# Design review: a minibinder against an archaeal NUDIX hydrolase

The target was a NUDIX hydrolase from Archaea.

Target sequence: MEKIVIVNEKDKIINSKERGTLSGPDIYRVSALWLENEKGEVLLGKRVKTKHKNPGLWGPAVEGTVDSNETYEENIKRETKEELGLENLEIKKLKKQRVTDPYNHFTQWFFAKMDDENFKIQKEEVERIKWFSKEELNSLVKEDSPELIKSLKDFIKNDFN

Starting binder sequence: MELVKKVIKKVLPEEKILKLEPAGKEDFSTRYILKTDKAEYYVNMVPRYSTDGKKIISRNFIIAPTEENPKMYFVRVTYDKNGKLKIRLLNR

Computed backbone of the complex, before any changes:
């Protein structure tokens, strides 16, 4: 079984645990990609309803739990290839987010921009992808739409503007 | 199990529960399969913990039909100052 990184409140590694075995106090690491096209639209993915975490909700097109023995940067590159089939994107590090509702983790956000829309999505994990205009996203955040992952809404509201 | 039934009855008051059974746990997230006289649903429950991780301060539910396109229900369960249960449907 793969192990994931467990951290303290300062994002310092303190342990590792097998995926799926976390308890309430455990804080884990997540990488997420804010991917824009040339129109400034943001790519989101709708999670399949069979997932345990955030089933059926829209989130960033690429998001992954950081495994033991990898960094946030290594994780987002691996997940981008696995989830969208993309390599060699110029990925810029953004702010780190502390997430406590309902999940307990840090999210390291990354930014990339691309002109090519030839994606190979991982259908077992993602129902579909869609480009959202920033106006659409701001409207959904303003109304606190439950269809968006809360950490994404918080990021848009507090960190990405 | 009783909290899950209370949430279901509040959100789906016109549907009769025919079967409600656990369908797995991953980390601190719990899933149930719900069959009613109208439809079948996934019910996902996720607790939110206090900062020290020792107390559950609220629970979020996502109730989603297994069929494509029917309405999903997003529910937040909290407790007031006196410990009384509050169930709130988040989507309108």
């Amino acid at each position: 079984m793969e192990k994931i990184v467990i951290v303290n409140e300062k994002d310092k590694i303190i342990n590792s645990k097998e995926r799926g075995t976390l308890s309430g106090p455990d804080i884990y690491r997540v990488s997420a990609l804010w991917l824009e096209n040339e129109k400034g639209e943001v790519l989101l993915g709708k999670r399949v309803k069979t997932k345990h975490k955030n089933p059926g909700l829209w989130g960033p097109a690429v998001e992954g739990t950081v495994d033991s023995n990898e960094t946030y940067e290594e994780n987002i590159k691996r997940e981008t290839k696995e989830e969208l089939g993309l390599e060699n994107l110029e990925i810029k590090k953004l702010k780190k987010q502390r997430v406590t509702d309902p999940y307990n983790h840090f999210t390291q956000w990354f930014f990339a921009k691309m002109d090519d829309e030839n994606f190979k999505i991982q259908k077992e994990e993602v129902e579909r992808i869609k480009w959202f205009s920033k106006e659409e996203l701001n409207s959904l955040v303003k109304e606190d739409s439950p269809e968006l992952i809360k950490s994404l809404k918080d990021f848009i509201k507090n960190d990405f503007n | 199990m009783e909290l899950v039934k209370k949430v279901i009855k509040k959100v789906l008051p016109e549907e009769k529960i025919l079967k409600l059974e656990p369908a797995g746990k991953e980390d601190f997230s719990t899933r149930y399969i719900l069959k009613t006289d109208k439809a079948e649903y996934y019910v996902n429950m996720v607790p939110r913990y206090s900062t020290d991780g020792k107390k559950i301060i609220s629970r979020n539910f996502i109730i989603a039909p297994t069929e494509e396109n029917p309405k999903m229900y997003f529910v937040r369960v909290t407790y007031d100052k006196n410990g009384k249960l509050k169930i709130r449907l988040l989507n309108r």

All structures and binding changes described here were computed predictions, not laboratory measurements.

## The binder's tail and the Asp27 loop

The first variant changed binder arginine 92 to glutamine, at a terminal position with no stable target contact. The replacement was predicted to be neutral. Gln92 did not engage the target either, and the starting design remained the incumbent.

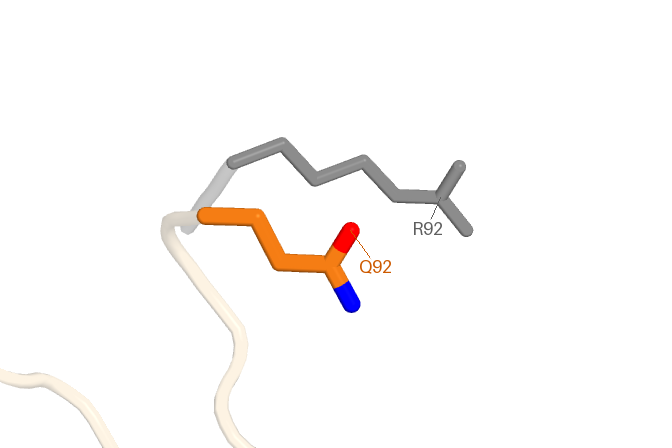
Arginine 92 to glutamine, with the old side chain gray and the new one orange; target residues, blue in close-ups, are too distant to appear here. Only one of the repeated predictions is pictured each time, with dashes for its possible hydrogen bonds; the description keeps to bonds found in a majority of the models.

The next variant combined aspartate 27 to glutamate with proline 65 to threonine. Binder Asp27 had hydrogen-bonded to the backbone of target Gly20, Thr21 and Leu22 and formed a salt bridge with Lys53, while the backbone of binder Pro65 bonded to target Lys49. The pair was predicted to impair binding and was dropped. Glu27 traded the backbone bonds and Lys53 for a salt bridge with target Arg19 and a hydrogen bond to target Thr65. The bond to Lys49 shifted to binder Thr66. Glutamate's extra methylene may have spoiled a close fit to the target loop, although neither replacement was tested alone.

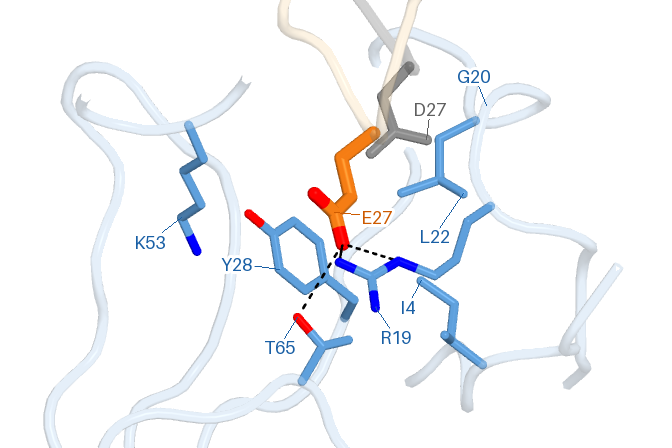
Aspartate 27 to glutamate, with target residues including Arg19, Gly20, Leu22 and Lys53.

## The sheet face and its edge at target Lys49

Asparagine 44 to glutamate was tried with glutamate 68 to glutamine. Asn44, on the binder's third strand, had rested against target Pro55, whereas loop residue Glu68 only grazed target Lys49. The predicted effect was strongly deleterious, and the incumbent stood. The binder could not be placed reliably on the target, so no new contacts could be read. A charge beside proline's nonpolar ring is one possible cause.

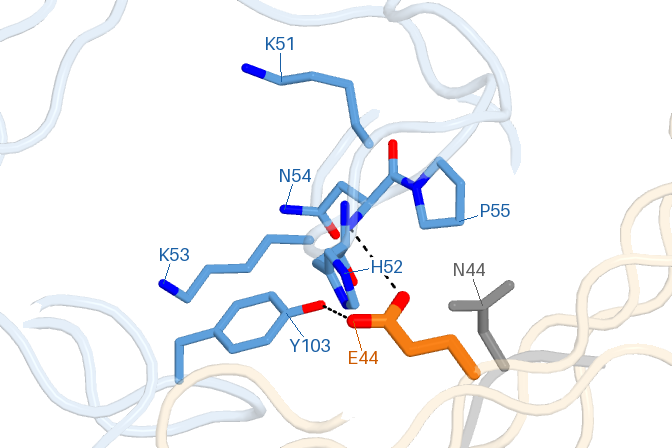
Asparagine 44 to glutamate, with target Lys51 through Pro55 and Tyr103.

Another variant changed glutamate 26 to glutamine and valine 46 to threonine. Glu26, on the binder's first strand, had lain against target His52, and Val46, on the third, against target Pro102 and Tyr103. Binding was predicted to be impaired, so neither was kept. Both new residues retained those partners and Gln26 added target Arg19, but binder Asp27 lost its hold on target Gly20 and paired with Arg19. Either that shift or a hydroxyl in a nonpolar contact could have been the cost.

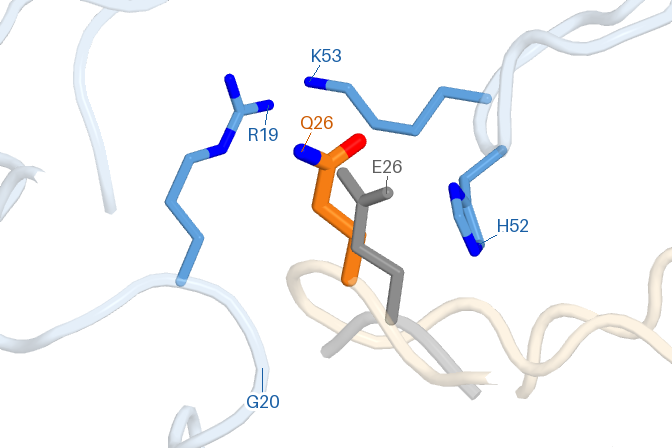
Glutamate 26 to glutamine, with target Arg19, Gly20, His52 and Lys53.

Proline 65 to tyrosine was paired with glutamate 68 to aspartate. Pro65, on the binder's fourth strand, had bonded through its backbone to target Lys49, which Glu68 scarcely reached. This variant was predicted to improve binding and became the incumbent. Tyr65 kept the backbone bond, and Asp68 made no lasting contact. Elsewhere, the backbone of binder Asn69 gained a bond to Lys49, and binder Leu90 met target Pro146. Removing proline's constraint may have let the adjoining loop settle around the lysine, but the two replacements' contributions were not separated.

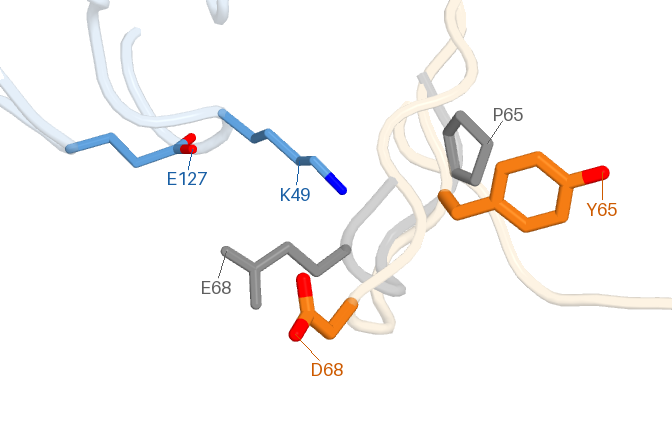
Proline 65 to tyrosine and glutamate 68 to aspartate, with target Lys49 and Glu127.

On that background came isoleucine 62 to serine and methionine 72 to asparagine. Ile62, on the binder's fourth strand, had covered target Asn54, Pro55 and Leu57, and loop residue Met72 had lain over target Gly56. The prediction was a large impairment of binding, and both were discarded. Ser62 only brushed Pro55, Asn72 hardly reached target Lys49 and Pro55, and binder Asp27 lost part of its backbone bonding. The smaller polar side chains probably left a hydrophobic patch poorly covered.

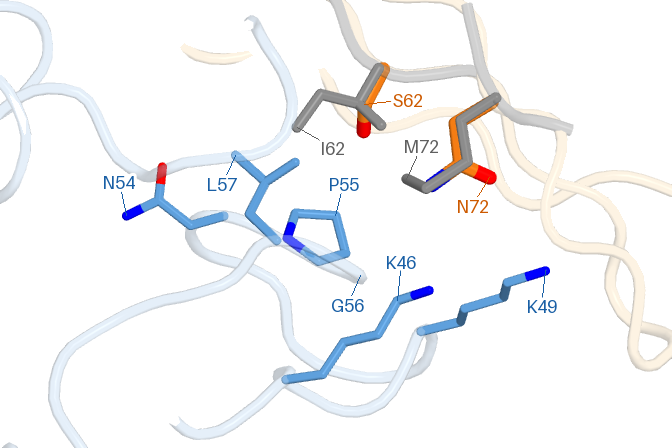
Isoleucine 62 to serine and methionine 72 to asparagine, with target residues including Pro55, Gly56 and Leu57.

## The target loops around Gly20, His52 and Tyr103

Binder glycine 24 to alanine was combined with phenylalanine 28 to tyrosine. The glycine, on the first strand, had made marginal contact with target His52, and loop residue Phe28 had leaned on target Leu22, Ser23 and Gly24. Together they were predicted to be beneficial, and both were carried forward. Their own contacts were unchanged and do not explain the gain. Nearby, binder Glu26 gained contact with target Gly20 and a hydrogen bond to His52, while binder Arg31 left His52 and bonded to the backbone of target Lys51, suggesting a small local adjustment.

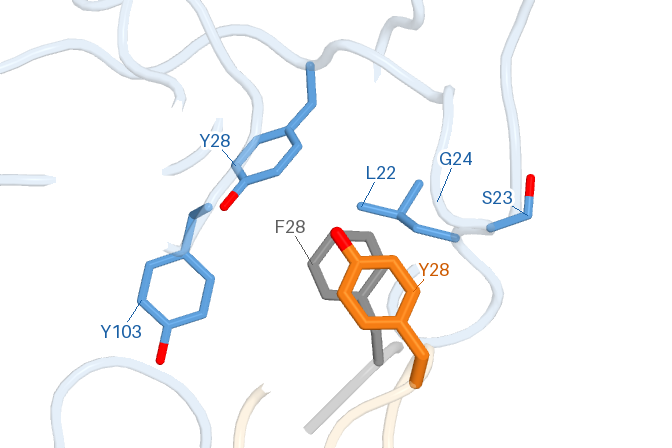
Phenylalanine 28 to tyrosine, with the target's Leu22, Ser23, Gly24, Tyr28 and Tyr103.

Valine 46 to glutamate came with glutamate 67 to leucine. Binder Val46 had sat against target Pro102 and Tyr103, and the backbone of loop residue Glu67 had bonded to target Lys49. This combination was predicted to be strongly deleterious and was rejected. Leu67 preserved the backbone bond. Glu46 hydrogen-bonded to Tyr103 but lost Pro102, and binder Arg48 lost its contacts with target Thr100 and Pro102. Position 46 was the likelier source: as with threonine earlier, a polar group may have suited these rings poorly, though neither variant isolated it.

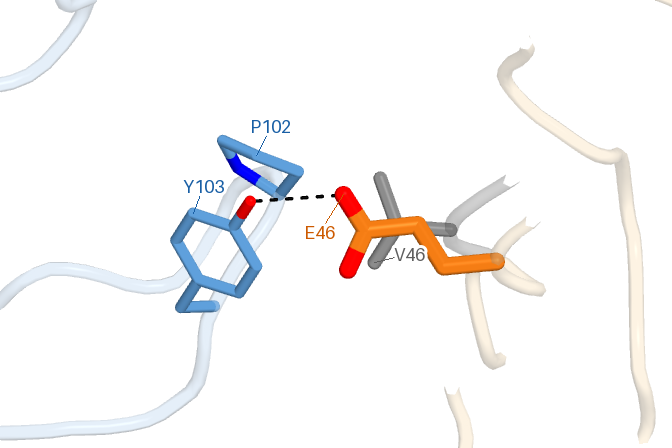
Valine 46 to glutamate, with target Pro102 and Tyr103.

Glutamate 26 to histidine was made alone. In the incumbent, Glu26 had touched target Gly20 and hydrogen-bonded to His52. Predicted binding improved, making this the new incumbent. His26 lay against target Arg19, Gly20 and His52 without that hydrogen bond, and binder Arg31 added a bond to the backbone of target Lys49. A flat ring probably filled the space between the two target loops better than a flexible acid.

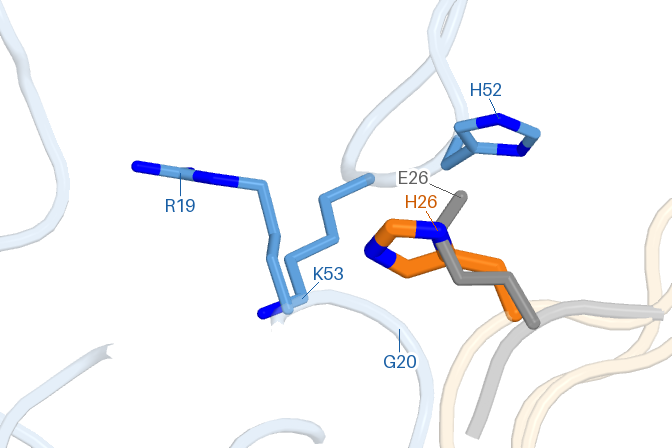
Glutamate 26 to histidine, with target Arg19, Gly20, His52 and Lys53.

Histidine 26 to tyrosine was then joined with threonine 51 to proline. Binder His26 had contacted target Arg19, Gly20 and His52, while loop residue Thr51 just skimmed target Glu9. The variant was predicted to be neutral and was not adopted. Tyr26 kept Gly20 and His52 and exchanged Arg19 for target Lys53, and Pro51 had no persistent partner. The exchange appeared to be an even one.

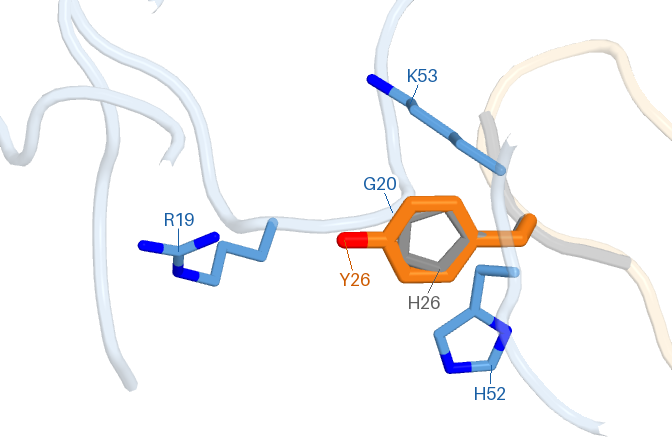
Histidine 26 to tyrosine in the paired variant, with target Arg19, Gly20, His52 and Lys53.

Histidine 26 to tyrosine was also tested by itself, again replacing the ring that met target Arg19, Gly20 and His52. Predicted binding was essentially unchanged, and histidine stayed. Tyr26 made the same exchange, which suggests that either ring served and that contact with Arg19 was dispensable.

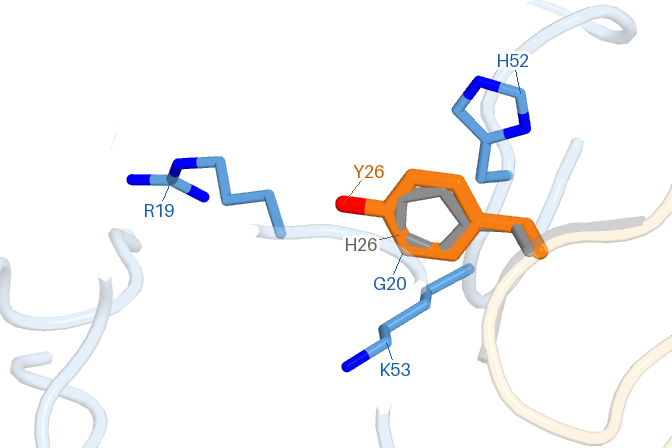
Histidine 26 to tyrosine alone, with target Arg19, Gly20, His52 and Lys53.

## The binder's outer loops and first strand

Threonine 66 to valine was combined with arginine 92 to glutamine, at two binder loop positions lacking consistent target contact. The predicted effect was neutral, leaving the incumbent in place. Neither new residue engaged the target, the likely reason their chemistry mattered little.

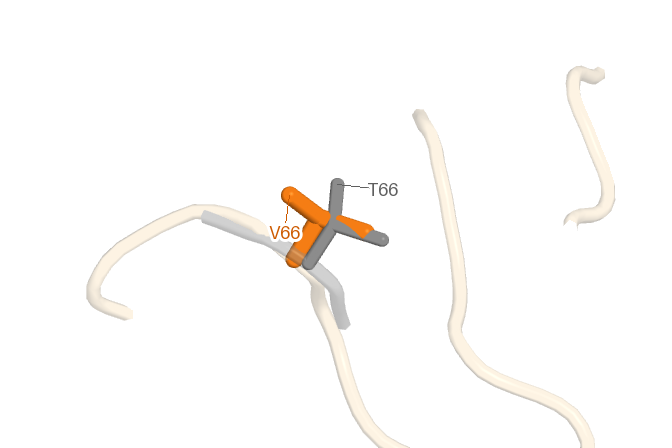
Threonine 66 to valine, with no target residue near enough to be drawn.

Alanine 24 to serine accompanied histidine 26 to tyrosine. Binder Ala24 had no regular partner, and His26 had met target Arg19, Gly20 and His52. No appreciable change in binding was predicted, and neither was retained. Ser24 stayed clear of the target, while Tyr26 again touched target Gly20, His52 and Lys53, consistent with tolerance for either ring.

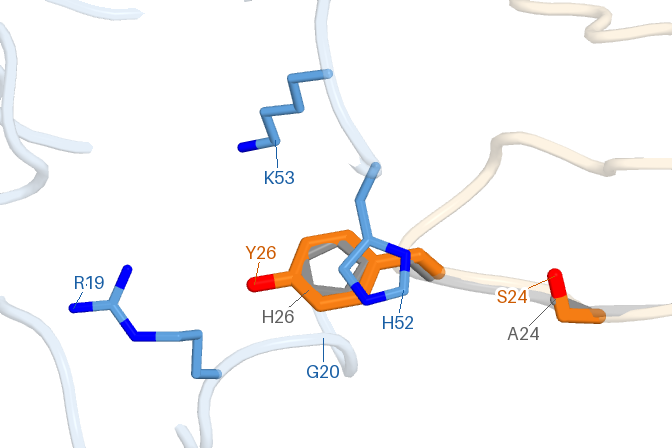
Alanine 24 to serine and histidine 26 to tyrosine, with target Arg19, Gly20, His52 and Lys53.

## Target Asp101 and the surfaces at Gly24 and Pro55

Arginine 76 to lysine altered a residue on the binder's fifth strand that had formed a salt bridge with target Asp101. It was predicted to be neutral, and arginine remained. Lys76 formed the same bridge, so positive charge seemed to matter more than the group carrying it.

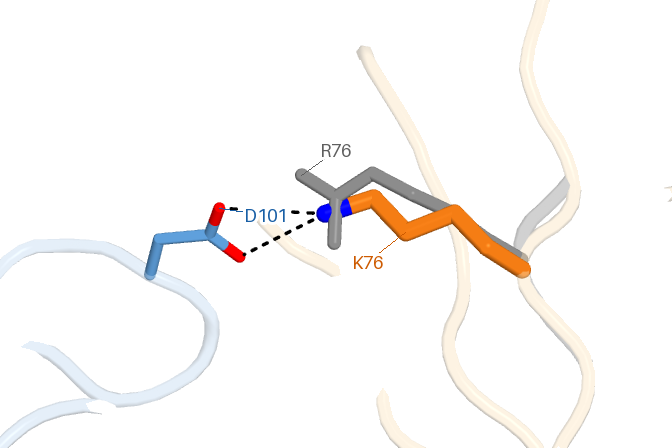
Arginine 76 to lysine, with target Asp101.

Tyrosine 28 to proline was paired with isoleucine 62 to valine. Binder Tyr28 had rested on target Ser23 and Gly24, and Ile62 on target Pro55 and Leu57. The pair was predicted to impair binding severely and was set aside. Pro28 held no stable contact, Val62 hardly reached Pro55, and binder Asp27 lost target Gly20. Proline may have distorted the loop while valine fell short of the hydrophobic patch, in unknown shares.

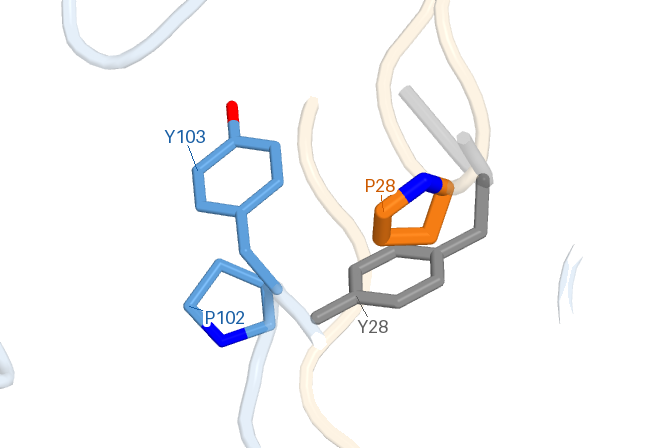
Tyrosine 28 to proline, with the old binder laid onto the new pose and target Pro102 and Tyr103 drawn.

## The whole interface

The best design carried glycine 24 to alanine, glutamate 26 to histidine, phenylalanine 28 to tyrosine, proline 65 to tyrosine and glutamate 68 to aspartate. It was predicted to bind far better than the start, with a confidently modelled interface.

Final binder sequence: MELVKKVIKKVLPEEKILKLEPAAKHDYSTRYILKTDKAEYYVNMVPRYSTDGKKIISRNFIIAYTEDNPKMYFVRVTYDKNGKLKIRLLNR

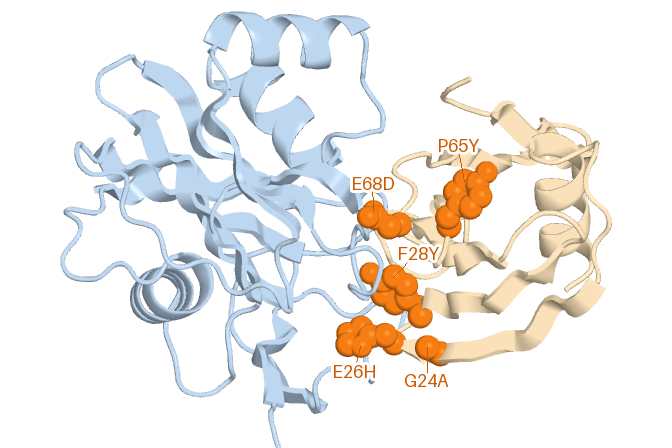
The final complex, with the target pale blue, the binder pale orange and side chains that differ from the start as orange spheres.

The predictions favored a binder with histidine or tyrosine at 26, between target Gly20 and His52, a short aspartate at 27 bonding to the target backbone from Gly20 to Leu22, and an aromatic residue at 28 over target Ser23 and Gly24. They also favored nonpolar cover, with binder Val46 on target Pro102 and Tyr103, and binder Ile62 and Met72 on target Pro55 through Leu57. Either arginine or lysine at 76 suited target Asp101.

Target Lys49 was held by the binder's backbone at 65, 67 and 69, so loop shape probably mattered most there. Binder Arg31, Tyr42, Arg48 and Phe74 also supported the interface but were never varied, while replacements at 51, 66 and 92 offered no predicted gain. With the caution that each came from a paired variant, the predictions argued against an acid at 44, polar residues at 46, smaller side chains at 62 and 72, a longer acid at 27 and proline at 28.